Side-chain swaps in a nanobody designed against an LLM class flavin-dependent oxidoreductase

The target is an LLM class flavin-dependent oxidoreductase from Actinomycetes, possibly a single domain of the protein.

Target sequence: MKDVVTVPGSAQRPRLPITVGGQSPTLVRVAAELADAWNTHGPPGASDTEVLVITAEQNERLDRLAEAAGRDPASVRRSYTVFGPWDPRTGRHTYEEIFERFLAAGVSEFVLDWPGEAHLEEFERVAREVIPPPRTG

The site is mostly helical. One stretch of the target presents nonpolar L52, V53 and A56, followed by charged E57, E60, D63, R64 and E67. Another presents E100, R101, L103 and A104. Helical A74, strand residue R78 and loop residues G106 and S108 complete the surface.

Starting nanobody sequence: QVQLQESGGGLVQPGGSLRLSCAASGFSFSGYRFRWYRQAPGEEREFVAFISAYDIAMNYADSVKGRFTISRDNGKNTLYLQMNSLKPEDTAVYFCVARKNYPRSSWGQGTQVTVSS

Predicted structure:
């Protein structure tokens, strides 16, 4: 929290945003009930298929837990840290494939490592072509 | 707006099977996430089963795992719930629910399943 701006009608104490990371059913429930975001990089040792399936299952469980807690499920951001079997630097998956597959699994936000020089050209292309600029009013 | 219509409910003896269908209209079916919920009289709605967009994953309530199977036929725009080894506790109105984006869900009208000897 860098600055606090007080205006008429605004919140008097901005809440500290909370991100919960983890795989356990208890952590997913805590994220659903209390957090502003949930982050995952998949369970350790899982195959690429298993990571994708588990992420889709956990996102759906989080949706239902948030609804049960009286929250809009969209109020909890779903963040995937690209890691391990899905790391595009291994050459097995492209950034486009990762985004397409994990968006379908319920992810809405990605955390990417800065690539090494050998992968920078592809990373820059993806940033230009896959991630549209924000809309301006 | 998505319209959903459930069918296939009925009266069945314990141990029997039923297949519920949820026909959908007016949208691209394969990109939707679907759930089945059920509600017994005097109780809150209970999650039963989920199928993700593009069939990536399926989830089930612990009470139905191994007995129920969710599926879809994208060519017929129809969601299914195969219910085997039915128990009296499975008696409820069953609803299908569709959601493409997070905030909007569409609900069917429900179909009654009664498991009784």

Numbering is sequential along each chain. All structures and binding effects are computed, and none has been measured.

In the starting model, binder R33, R35 and R99 form salt bridges with the target's acidic side chains, while binder F47, F50, Y54, I56, A57 and Y102 supply packing. Each mutant is made from, and compared with, the reference, meaning the best design so far. Swaps always refer to the binder.

With A53F/R99H, predicted affinity decreases sharply. In the reference, binder A53 grazes target A104, and binder R99 pairs with target D63 and E67. The mutant cannot be placed reliably, so its contacts are unknown. Phenylalanine may crowd the helix, and a mostly neutral histidine would be a poor substitute in a salt bridge.

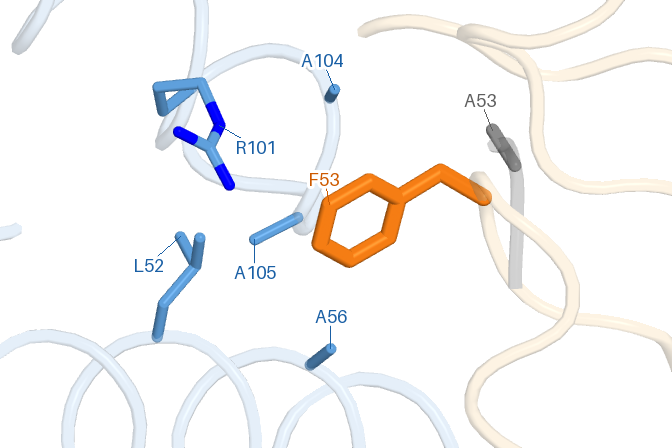
A53F near target L52, A56, R101 and A104, with the old side chain gray, the new one orange and target residues blue. These views use one predicted model apiece and draw its polar contacts as dashes; a bond that most other predictions lack is treated as absent in the text.

R33Y/Y54L/M58L sends computed binding far down. The swaps remove the arginine that pairs with target D63, the ring that rests on target A104 and a methionine that brushes target E57. No dependable complex emerges to show which loss matters most.

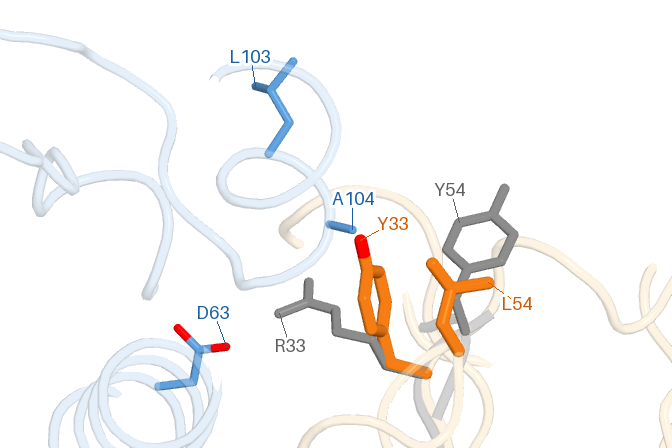
R33Y and Y54L, laid onto the earlier design's pose, with target D63, L103 and A104.

For R35F/Y54L/I56H, the decrease in predicted affinity is large, and the binding geometry is uncertain. Binder R35 normally bridges to target E60 and E67, which phenylalanine cannot do. Binder I56 lies against target L52, V53 and A104, a nonpolar patch that probably suits histidine less well.

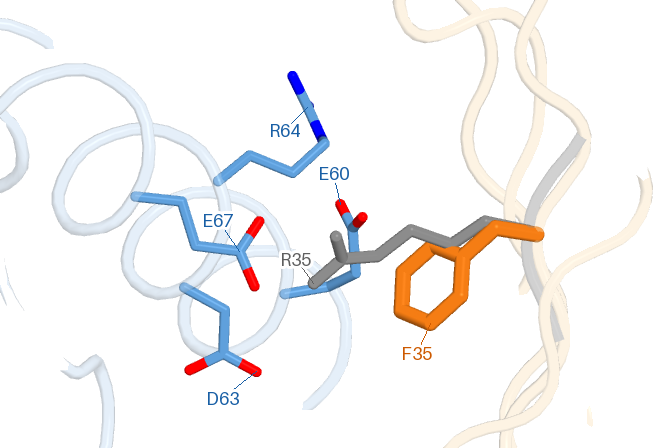
R35F, superposed on the earlier design's pose, with target E60, D63, R64 and E67.

R33Q/A53G/A57V increases predicted affinity and becomes the reference. In CDR2, G53 makes a backbone-to-backbone hydrogen bond with target A104, perhaps because losing the methyl group lets the chains approach. The larger binder V57 lies against target A56 and E57, whereas the alanine touched target V53. In CDR1, Q33 gives up the salt bridge to target D63 and only skims target L103, A104 and G106.

Other contacts rearrange. Binder R35 picks up target D63 while losing its bridge to E67 and its packing against R64. Binder Y37 now meets target E67, binder Y54 hydrogen-bonds to target E100, and binder I56 leaves target A104. The gain cannot be assigned to any one swap.

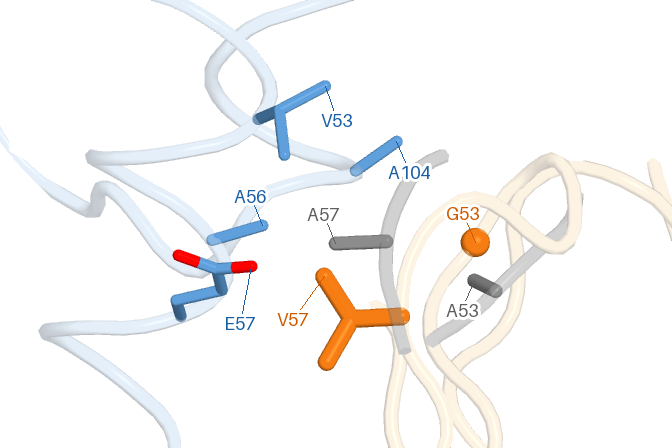
A57V and A53G with target V53, A56, E57 and A104.

Computed binding goes down steeply with F50Y/R99F/Y102R. In the reference, binder F50 rests on target E60, binder R99 pairs with target D63, and binder Y102 lies against target A74, R78 and S108, hydrogen-bonding to R78. The mutant has no trustworthy placement, but it plausibly suffers from removing a positive charge near an acid and adding one near an arginine.

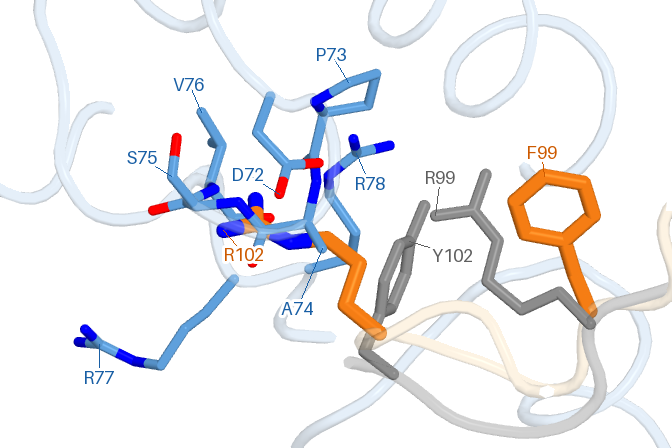
Y102R and R99F, laid onto the earlier design's pose, with target D72 through R78.

G53V/P103R greatly decreases predicted affinity and leaves the complex unresolved. A branched valine could obstruct the backbone hydrogen bond between binder G53 and target A104. Binder P103 has only a glancing contact with target A74, although replacing a proline may also reshape CDR3.

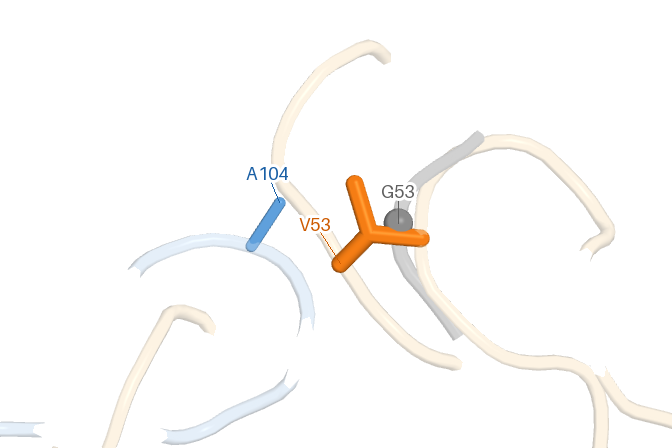
G53V beside target A104.

When G31R/G53S/Y54F is introduced, computed binding drops substantially. Phenylalanine lacks the hydroxyl that binder Y54 offers to target E100, and the other swaps add side chains to glycines close to target A104. Lost hydrogen bonding and crowding are both possible, but the mutant's position is too uncertain to tell.

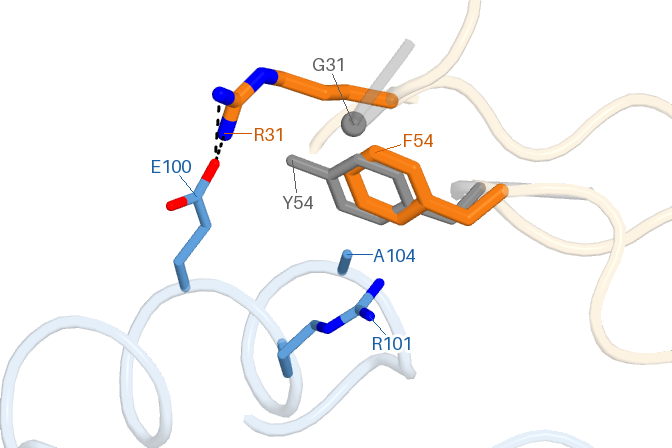
Y54F and G31R with target E100, R101 and A104.

F50M/Y102W lowers predicted affinity by a wide margin, with no well-defined bound arrangement. Methionine replaces the flat ring against target E60 with a flexible chain. Tryptophan remains aromatic, but it may not fit among target A74, R78 and S108 or reproduce the tyrosine's hydrogen bond.

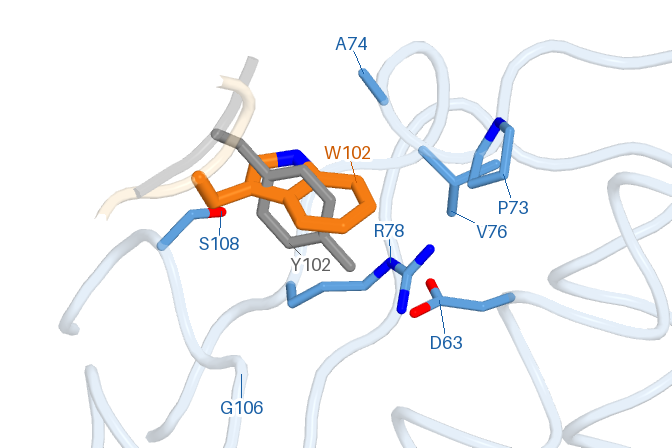
Y102W with target D63, A74, R78 and S108.

With S30R/K100Y, computed binding goes up strongly, and both swaps join the reference. In CDR3, K100 only brushed target L103, whereas binder Y100 packs against it. An aromatic ring offers a leucine a broader nonpolar face than lysine does. Binder position 30 has no persistent target contact before or after, so the tyrosine is the likelier contributor, although the swaps are not tested separately.

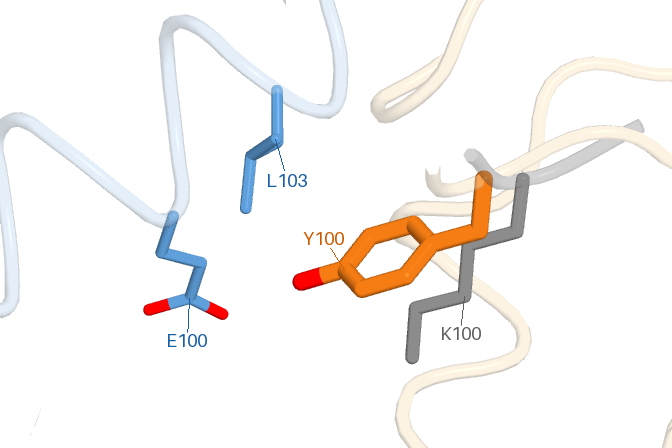
K100Y with target E100 and L103.

Predicted affinity falls heavily for F50L/S52N/Y54I. This mutant strips CDR2 of the ring against target E60 and the ring that contacts target E100, R101 and A104. It also enlarges binder S52, which sits lightly against target A56 and A104. Aliphatic side chains may cover these surfaces poorly, but no reliable model of the complex is available to confirm it.

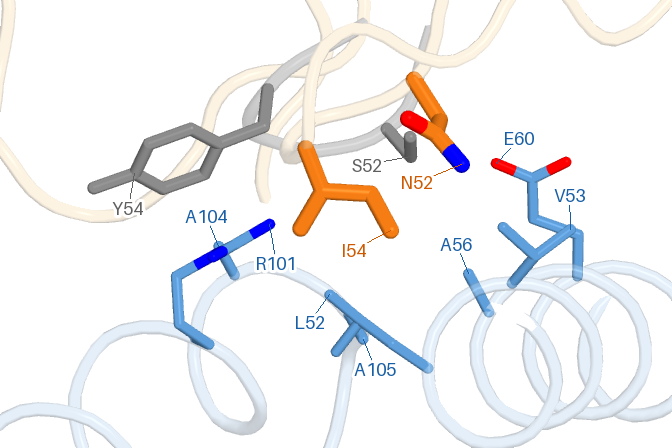
Y54I and S52N with target A56, E60, R101 and A104.

G53D/I56V/Y102F brings a large decline in computed binding, and the nanobody's orientation is unsettled. Aspartate puts bulk and charge where the binder backbone meets target A104, and valine may fall short of target L52, V53 and A56. Binder Y102 packs only against target S108 in this reference, so its hydroxyl has no evident bond to lose.

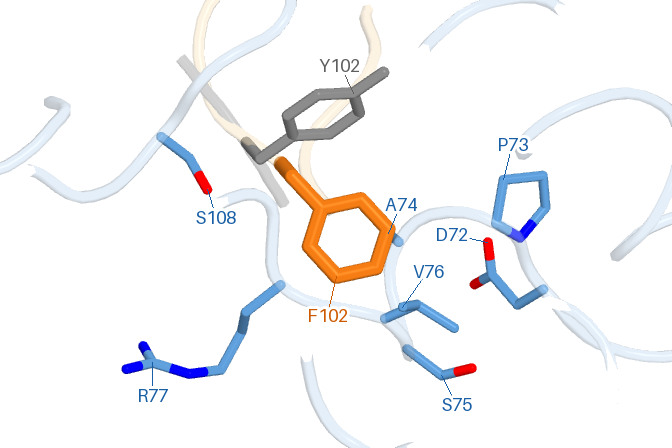
Y102F, superposed on the earlier design's pose, with target D72 through R77 and S108.

For G31R/F50Y/S52P, predicted affinity is much lower. Binder G31 and S52 touch the target only lightly, and binder F50 lies on target E60. Proline might distort CDR2, or the arginine and the added hydroxyl might lack room. Without a credible bound structure, the cause remains open.

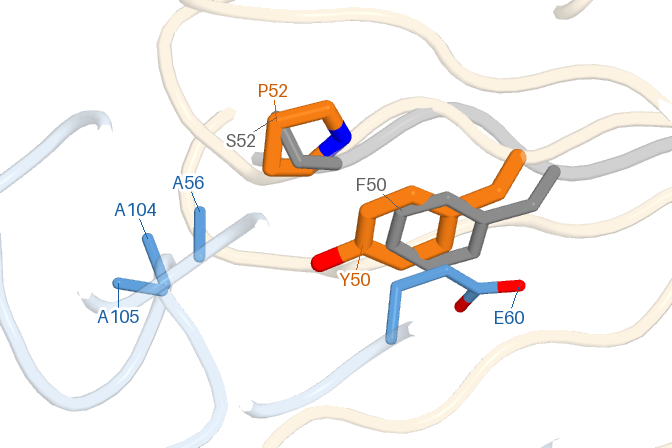
F50Y and S52P with target A56, E60, A104 and A105.

Y54L/V57G/Y102N takes computed binding far below the reference. Binder L54 still packs against target R101 and A104 but loses the tyrosine's contacts with target E100. Binder G57 no longer reaches target A56 and E57, and binder N102 leaves target S108. The hydrogen bond from binder N59 to target E60 also disappears.

New contacts do not make up the difference. They include a salt bridge from binder R30 to target E100, a hydrogen bond from binder Y37 to target R64, and packing of binder I56 against target A104. This suggests that a close CDR2 fit is worth more than these scattered additions.

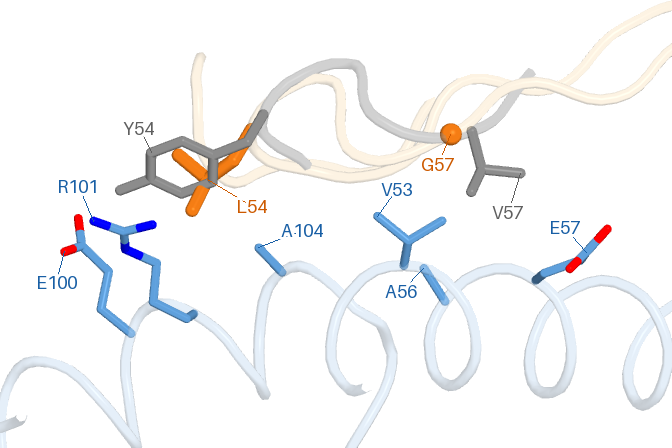
Y54L and V57G with target A56, E57, E100, R101 and A104.

Y54W/R99M/N101P decreases predicted affinity severely. It removes both the hydroxyl that bonds to target E100 and the charge that pairs with target D63, while proline may constrain CDR3 near target L103. Any of these could contribute, as the mutant cannot be positioned with confidence.

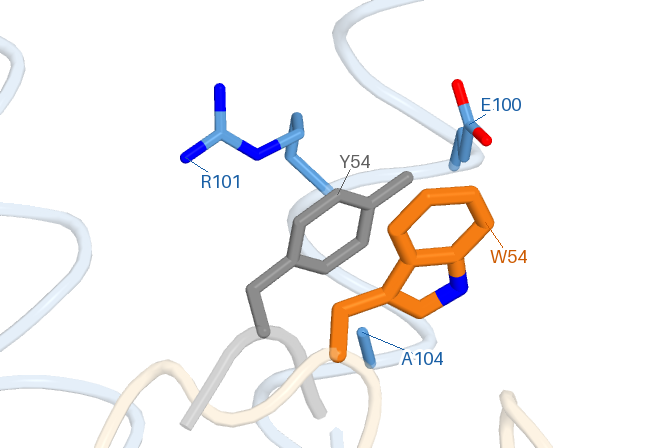
Y54W with target E100, R101 and A104.

Predicted affinity increases with G31N/N101G/Y102N, which is carried forward as the reference. Where binder G31 merely grazed target A104, the asparagine packs against target E100 and hydrogen-bonds to it, as suits an amide beside a carboxylate. In CDR3, G101 lightly touches target L103 and S108, while binder N102 gives up the tyrosine's packing on target S108. Binder Y100 extends its packing to target A104, possibly because the loop is more flexible. The individual contributions are unknown, but the ring at binder position 102 is dispensable in this combination.

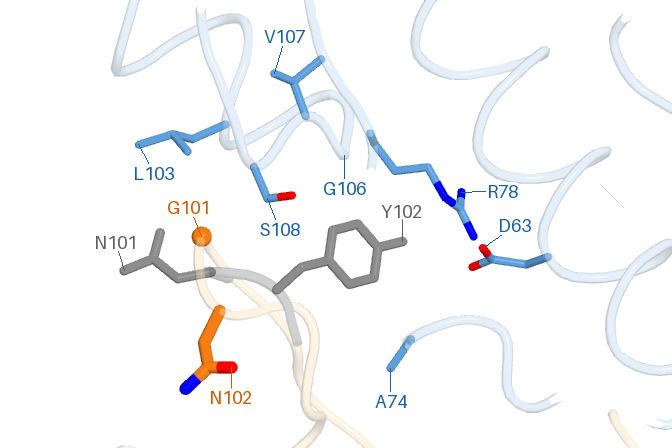
Y102N and N101G with target A74, R78, L103 and S108.

Computed binding goes down with Y54S/R104Q. Serine appears too short to keep the tyrosine's hydrogen bond to target E100 or its packing against target R101 and A104. Binder Q104 brushes target A74, where the arginine had no lasting contact, and binder N31 gains packing against target A104, but these additions do not seem to compensate.

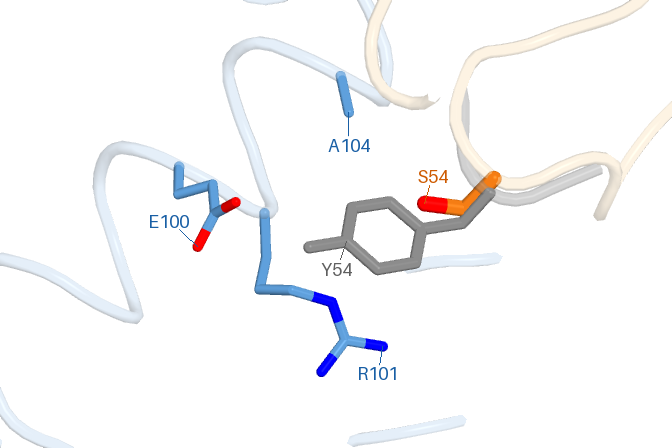
Y54S with target E100, R101 and A104.

The best design overall carries S30R/G31N/R33Q/A53G/A57V/K100Y/N101G/Y102N. Its predicted affinity is far above that of the starting nanobody, and its interface is modelled with confidence.

Final nanobody sequence: QVQLQESGGGLVQPGGSLRLSCAASGFSFRNYQFRWYRQAPGEEREFVAFISGYDIVMNYADSVKGRFTISRDNGKNTLYLQMNSLKPEDTAVYFCVARYGNPRSSWGQGTQVTVSS

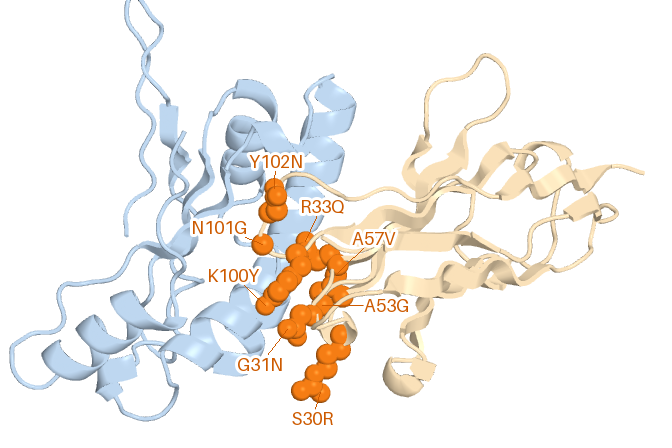
The whole final complex, with the target pale blue, the binder pale orange and the side chains that differ from the start as orange spheres.

The predictions favor a binder that combines arginines over the target's acids with a close-fitting CDR2. Binder R35 pairs with target E60 and D63, and binder R99 with target D63, although they also lie near the like charges of target R64 and R78, respectively. Around them, binder F50 and N59 meet target E60, binder F47 covers target R64, and binder Y37 hydrogen-bonds to target R64 and E67. Branched nonpolar side chains at binder positions 56 and 57 cover target L52, V53, A56 and E57.

Along target E100 to A104, the favored binder residues are glycine at 53 for the backbone hydrogen bond, tyrosine at 54 for both packing and hydrogen bonding, and tyrosine at 100 against target L103 and A104. Neutral amides at binder positions 31 and 33 bond to target E100 and the backbone of target L103. The predictions argue against adding a side chain at binder position 53, replacing binder F50 or Y54, trimming binder I56 or V57, or removing the charge of binder R35 or R99. Because every mutant combines swaps, each of these preferences is an inference from the combinations tried.